Q: What surface of the target does this binder cover?

A: It covers a methionine-rich helical stretch, the loop after it and a neighbouring patch that reaches a strand. The target is a Hyphomicrobiales protein annotated as RNA signal recognition particle, possibly a single domain of it. All structures and outcomes here are predictions, as none of these binders has been made or assayed.

Q: The target sequence is: MFISGWVVPVPTDKREEFKKWAEVSVAFFKENGAIDAVNGWGDYVPDGQLTSLPMAVKLQPGETVVFGWIVWPDKETNDRTMQAMMVDPRFGPEQNPMPADGKRIIFGGFSLLNRM

The starting 66-residue minibinder is: EPPLTWEERKRLLAQMQRDIRRYLAEQGIEVSEAEFDRAVAAAVYIVLRGFNVPPPAEEIVREVFR

Predicted complex (target, then binder):
């Protein structure tokens, strides 16, 4: 199994807009073979001293950290799904813009080490 | 900078696929369908984050197949 994960700085007053965007994206990922897909809205996310999630995304005043991931059967499924997402009208800027600064998103892909 | 329109994204995906294929052929690099999709996905991540210009195909291939 393969995991893609992200950390997103989202304006706090756009929580409901982000939730709606995330519901469309999670449904899309599930349609394309995702085993699981989640987003968490920051509750206790320490500012840190040496490093932190807020530091990593250059969190601004009035923003909240979102942490999420997708569990895929394999990385090939993730790779094909990202291409499909790019050209899917559900994610067009006029129809369903993500309510966050995408340039500050950090993300990566991970081989699954364990799962309960 | 505004995100790409739907039409611009479709054109850009096709362009990225062609550029990566051309570069691989020029370098004599043989790849599976899955490896090709991996390279295209790496470029797609950049565009979906709102960077409206993909990296050069050489940079993508070097990063993915290092």
């Amino acid at each position: 199994m393969f995991i893609s994960g992200w950390v997103v700085p989202v304006p706090t007053d756009k929580r409901e807009e982000f939730k709606k965007w995330a519901e469309v994206s999670v449904a899309f990922f599930k349609e394309n073979g995702a085993i699981d897909a989640v987003n968490g809205w920051g509750d206790y996310v320490p500012d840190g001293q040496l490093t932190s999630l807020p530091m990593a995304v250059k969190l601004q005043p009035g923003e909240t950290v979102v942490f999420g991931w997708i569990v895929w059967p394999d990385k090939e499924t993730n790779d094909r799904t990202m291409q499909a997402m790019m050209v899917d009208p559900r994610f067009g800027p006029e129809q369903n813009p993500m309510p966050a600064d995408g340039k500050r998103i950090i993300f990566g892909g991970f081989s699954l080490l364990n799962r309960m | 900078e505004p995100p790409l329109t739907w039409e611009e994204r479709k054109r850009l995906l096709a362009q990225m696929q062609r550029d990566i294929r051309r570069y691989l052929a020029e370098q004599g690099i043989e790849v599976s369908e899955a490896e090709f999709d991996r390279a295209v996905a790496a470029a797609v991540y950049i565009v979906l984050r709102g960077f409206n210009v993909p990296p050069p195909a050489e940079e993508i291939v070097r990063e993915v197949f290092r």

How are designs compared?

A: Each is judged against the parent, the best design so far. Mutations are always in the binder, and residues numbered above 66 belong to the target.

Q: What does D37N+R49A do?

A: It ranks lower. Asn37 keeps a hydrogen bond to target Gln83 but loses the backbone one. Ala49 retains the backbone pairing with Lys103 while giving up arginine's bond to the Ile105 backbone and its contact with Phe107. Either mutation could be responsible.

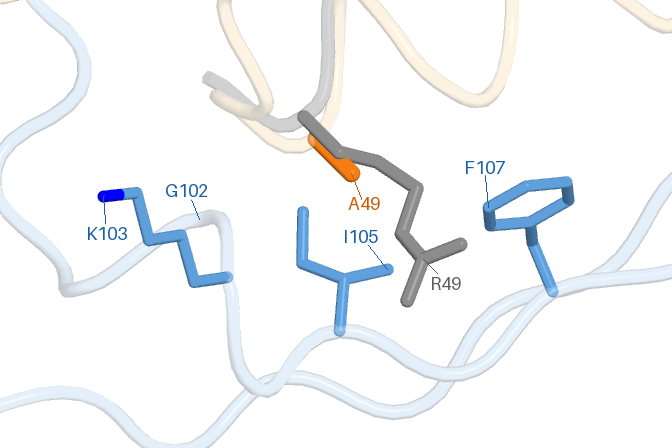
R49A is shown near target Lys103, Ile105 and Phe107, with the old side chain gray, the new one orange and target residues blue. Each close-up shows one of several predicted models, with close polar atoms joined by dashes; the text follows the consensus of the predictions, so the two can differ.

Q: And L12R+A34L+V44R?

A: It is predicted to be severely damaging, and no reliable binding arrangement emerges. In the parent, Leu12 touches target Met86, Ala34 touches Glu76, and Val44 sits against Met82, Gln83 and Met86. Long, charged arginines probably suit that greasy patch poorly.

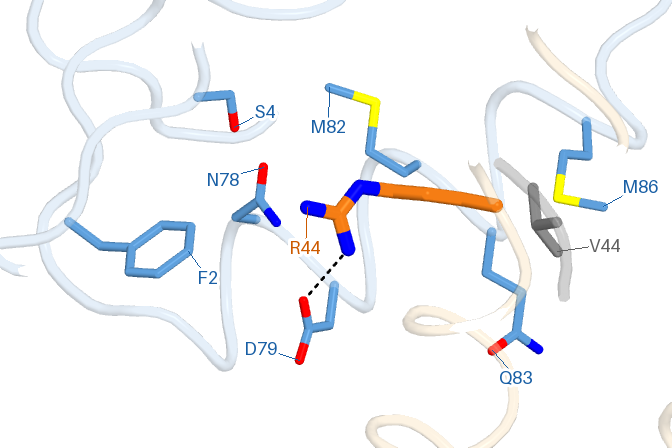
V44R is shown with target Met82, Gln83 and Met86.

Q: How does R9K+D37P+R38G fare?

A: It ranks far lower and cannot be placed with confidence. The parent's Arg9 hydrogen-bonds to the target's Phe91 backbone, Asp37 bonds to Gln83, and Arg38 forms a salt bridge with Asp79. Besides endangering these links, adjacent proline and glycine may destabilize the binder's second helix.

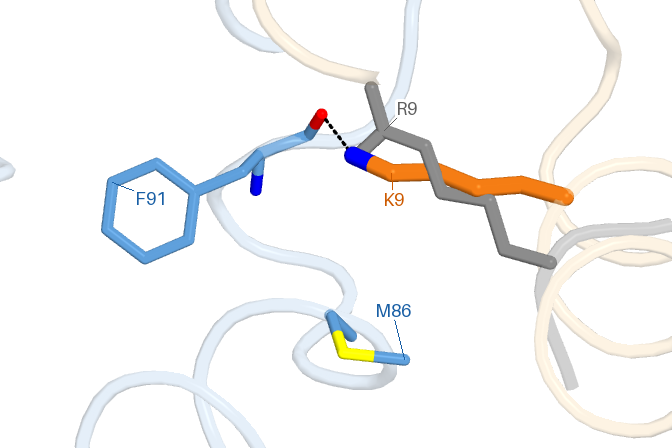
R9K appears beside target Met86 and Phe91.

Q: What about L12F+R49A+F51E?

A: It is far inferior by the score, with an uncertain binding mode. The replaced side chains lie against target Met86, Phe107 and Lys103, respectively. Disturbing all of them together may cost too much packing.

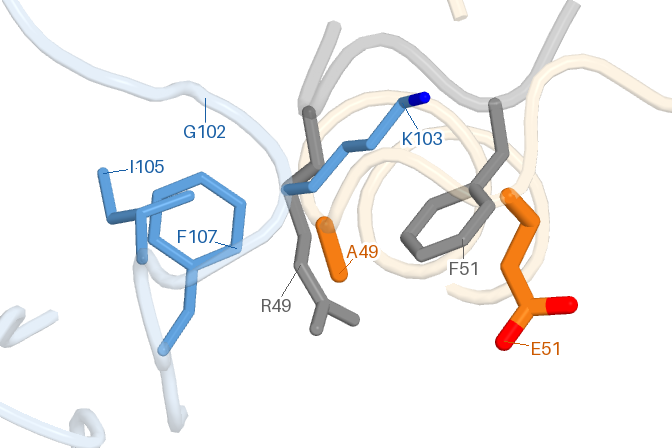
R49A and F51E are drawn with target Lys103, Ile105 and Phe107.

Q: What happens with V44L alone?

A: It is predicted to be strongly deleterious, leaving no dependable model of the complex. Leucine is hydrophobic too, but longer and differently branched, so the space among target Met82, Gln83 and Met86 seems to need valine's compact shape.

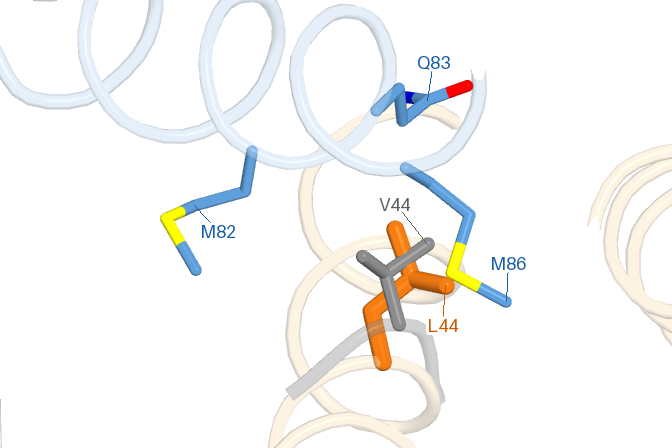
V44L is shown among target Met82, Gln83 and Met86.

Q: And L13M+A34M?

A: This design ranks lower. Met13 keeps leucine's contacts with target Met86 and Val87 and adds Gln83, while Met34 still touches Glu76. However, binder Gln17 loses its hydrogen bond to Gln83, perhaps crowded out by Met13.

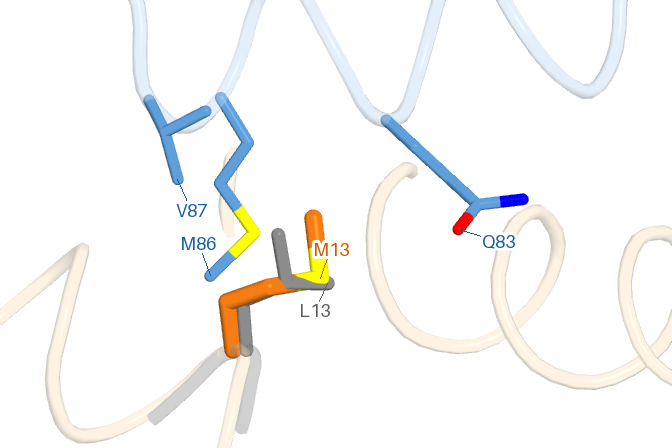
L13M appears with target Gln83, Met86 and Val87.

Q: What comes of W6R+V44M+V47E?

A: It ranks far lower, and its position on the target is unresolved. Trp6 originally covers target Val87, Asp88 and Pro89, and both valines touch Met86. Adding charges at these packing sites and lengthening residue 44 are all plausible causes.

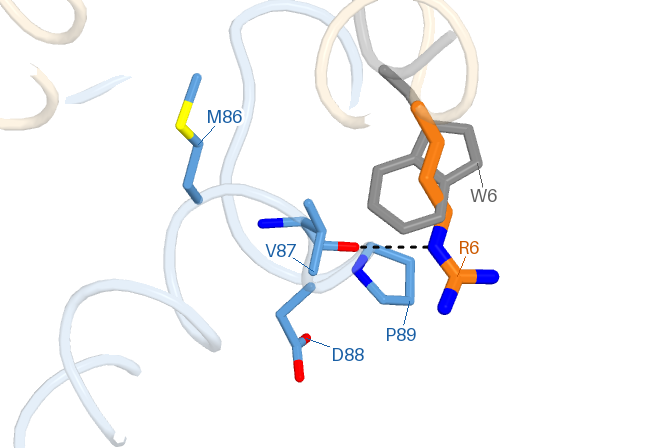
W6R is drawn beside target Val87, Asp88 and Pro89.

Q: How about T5W+R9F+A41K?

A: It is predicted to be very damaging, with no trustworthy placement. Thr5 only grazes target Pro93 in the parent. Phenylalanine cannot reproduce an arginine side chain's hydrogen bonding near Phe91, and lysine may be too long for Ala41's spot against Asp79, despite the complementary charge.

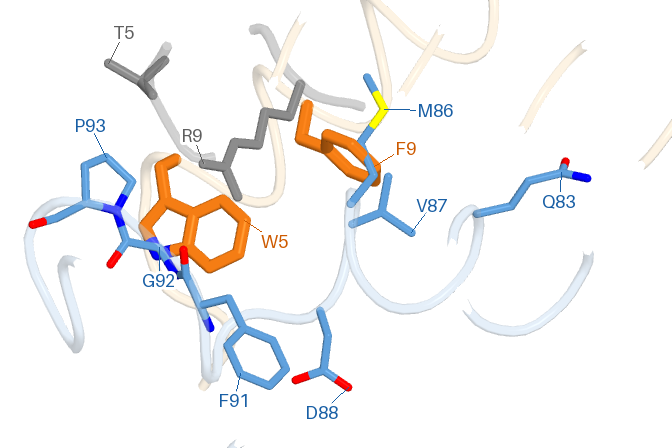
R9F and T5W are overlaid on the parent's pose near target Met86, Phe91 and Pro93.

Q: What does L12E+Y45K change?

A: The pair is predicted to be neutral, so the parent stays. Glu12 still touches target Met86. Lys45 loses tyrosine's hydrogen bond to Asn78 but keeps contact with Met82 and Phe107, suggesting that packing matters more there than the bond.

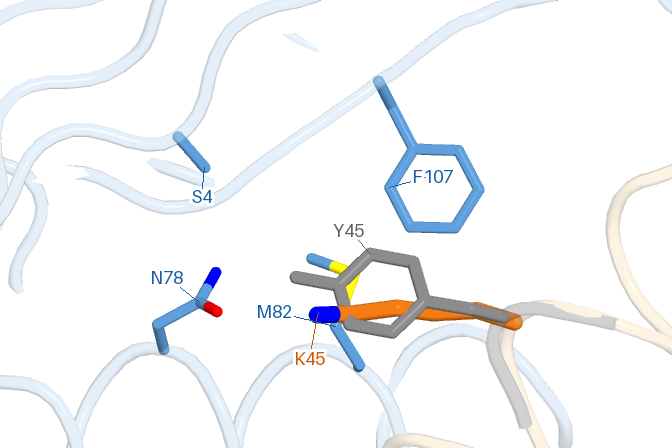
Y45K is shown with target Asn78, Met82 and Phe107.

Q: And M16I+A41V+Y45M?

A: It ranks higher and becomes the parent. Where Ala41 touches only target Asp79, Val41 also reaches Met82 and Gln83, plausibly filling spare room. Met45 keeps Met82 and Phe107 without the Asn78 bond, and Ile16 largely withdraws from Met86. Elsewhere, Arg49 gains a bond to the Lys103 backbone, while Arg38 stops packing against Asp79 and Val44 against Met82. No single mutation can take the credit.

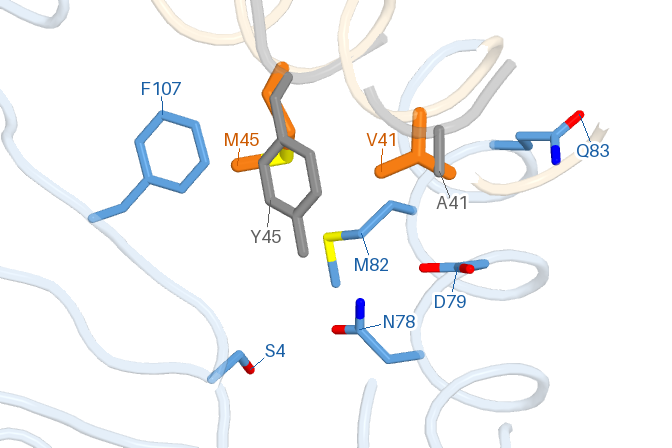
Y45M and A41V appear with target Asp79, Met82, Gln83 and Phe107.

Q: What does L13R+M45A do to this parent?

A: The result is far inferior by the score. Arg13 keeps leucine's contacts and adds packing and a backbone hydrogen bond at target Gln83, while Ala45 touches Phe107 but loses Met82. A gap beside Met82 or a charge beside Met86 and Val87 may outweigh the new bond.

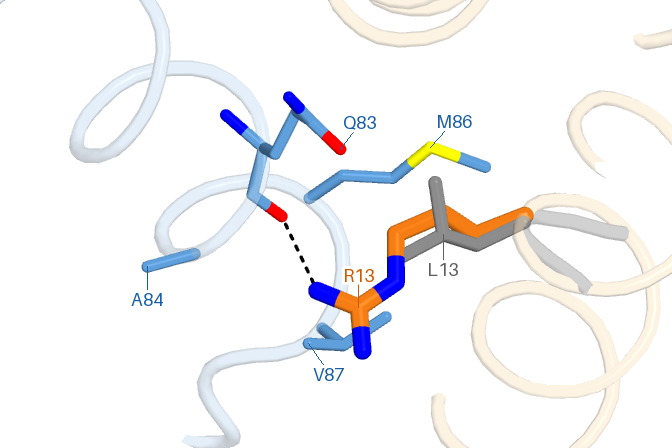
L13R is drawn with target Gln83, Met86 and Val87.

Q: How does K10S+V40R+F51Y compare?

A: It ranks far lower, without a convincing docked structure. In the parent, Lys10 rests on target Val87, Val40 on Gln83 and Phe51 on Lys103. Arginine might crowd Gln83 and serine might fall short of Val87, but the effects cannot be separated.

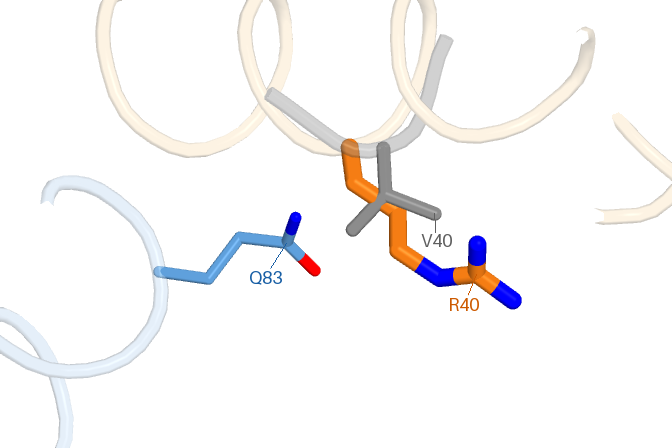
V40R is shown beside target Gln83.

Q: What about W6F?

A: It is predicted to be tolerated, ranking about level, and is not kept. Phenylalanine covers target Val87, Asp88 and Pro89 as tryptophan does, so a smaller aromatic ring appears sufficient.

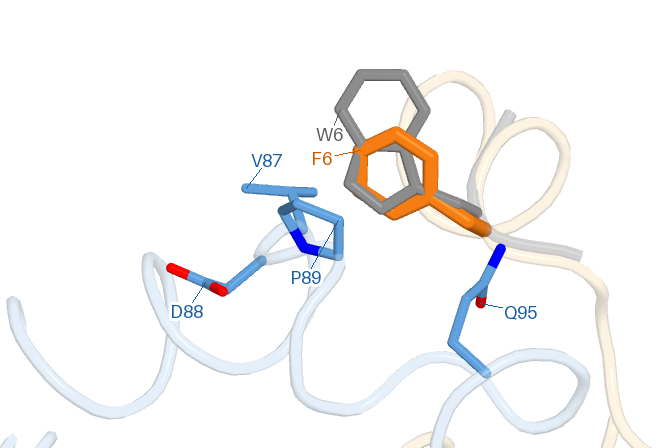
W6F appears with target Val87, Asp88 and Pro89.

Q: And R38E?

A: The mutation is predicted to be beneficial and is carried forward. In the current parent, Arg38 lies against target Lys75, positive beside positive. Glutamate keeps that contact and forms a salt bridge, probably turning repulsion into attraction. Binder Val44 also regains Met82.

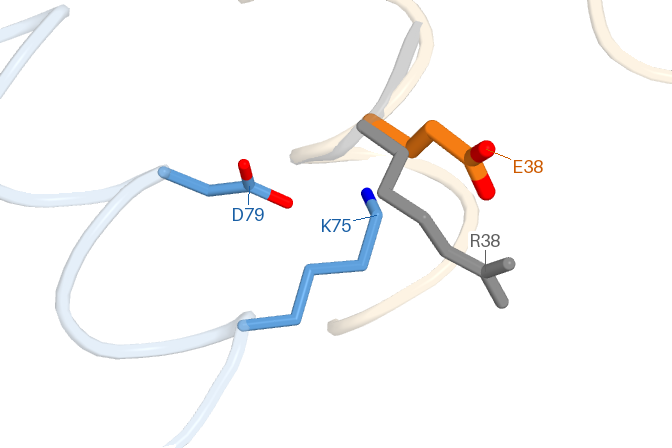
R38E is drawn with target Lys75 and Asp79.

Q: What follows from R49Y+F51L?

A: It is predicted to be highly deleterious, and the complex becomes uncertain. The parent's Arg49 bonds to the target's Lys103 backbone and leans on Phe107, while Phe51 lies along Lys103. Tyrosine may not reproduce arginine's bonding, and leucine lacks phenylalanine's flat face.

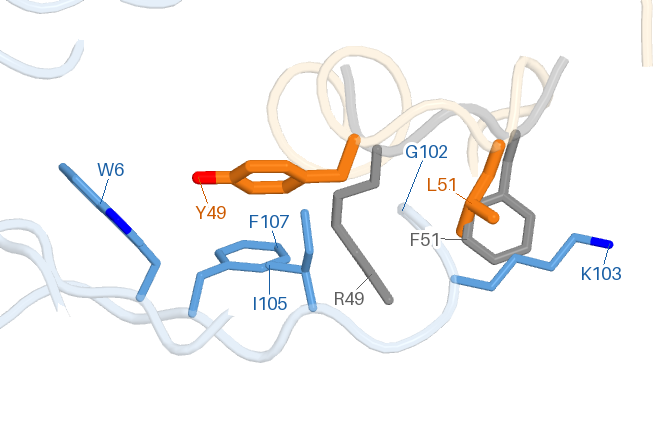
R49Y and F51L are shown near target Lys103, Ile105 and Phe107.

Q: How does W6F+V47I fare?

A: It is superior by the score and becomes the parent. Phe6 preserves the loop packing, though it loses the hydrogen bond that Trp6 makes in this background to the target's Val87 backbone. Ile47, like valine, touches Met86. Since W6F alone is neutral in an earlier parent, isoleucine's extra bulk may be what helps, but the contacts show no clear cause.

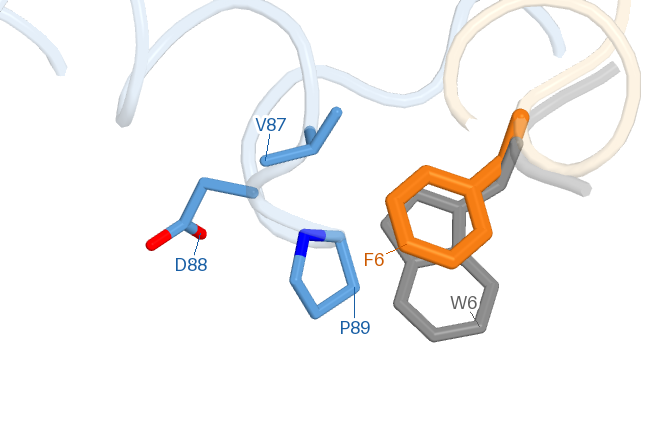
W6F is shown against target Val87, Asp88 and Pro89.

Q: And R11E?

A: It ranks far lower. Neither residue has a lasting contact with the target, yet Val44 loses target Met82, Leu48 loses Met85, and Arg49 loses a bond to the Lys103 backbone. The charge reversal may shift the binder's helices, though direct contacts do not explain it.

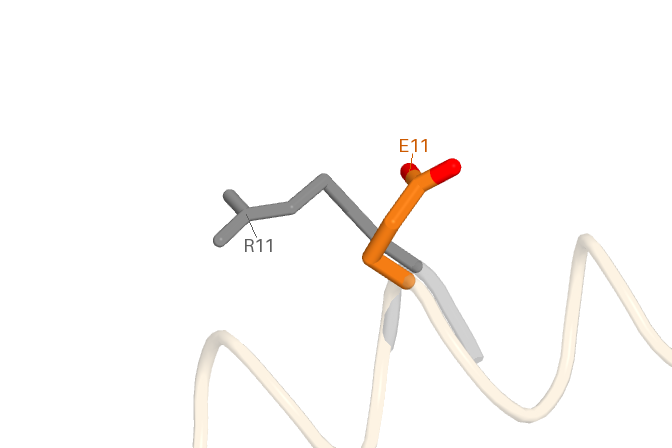
R11E is shown with no target residue close enough to draw.

Q: Which design is best overall?

A: The one carrying W6F+M16I+R38E+A41V+Y45M+V47I, which ranks far higher than the start and has a confidently predicted interface. Its sequence is: EPPLTFEERKRLLAQIQRDIRRYLAEQGIEVSEAEFDEAVVAAVMIILRGFNVPPPAEEIVREVFR

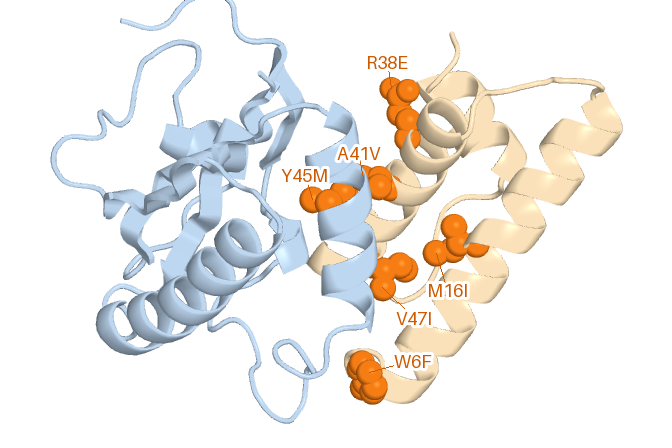
The final complex shows the target in pale blue, the binder in pale orange and side chains that differ from the start as orange spheres.

Q: What does this target want from a binder?

A: The predictions favor closely fitted hydrophobic side chains over target Met82, Met85, Met86 and Val87. On the binder, that means compact valines at 41 and 44, leucines at 13 and 48, isoleucine at 47, and a residue at 45 long enough to span Met82 and Phe107. Around this core, they favor an aromatic ring at 6 and a negative charge at 38 facing Lys75. The best design also keeps Phe51 against Lys103, Gln17 and Asp37 bonded to Gln83, and Arg9 and Arg49 bonded to the target's backbone.

The predictions argue against enlarging Val44 or reversing the charge of Arg11, even though it lies outside the interface. Less certainly, because those mutations come in groups, they disfavor charges at 13, 40, 41 and 47, replacing Arg49, and helix-breaking residues in the second helix.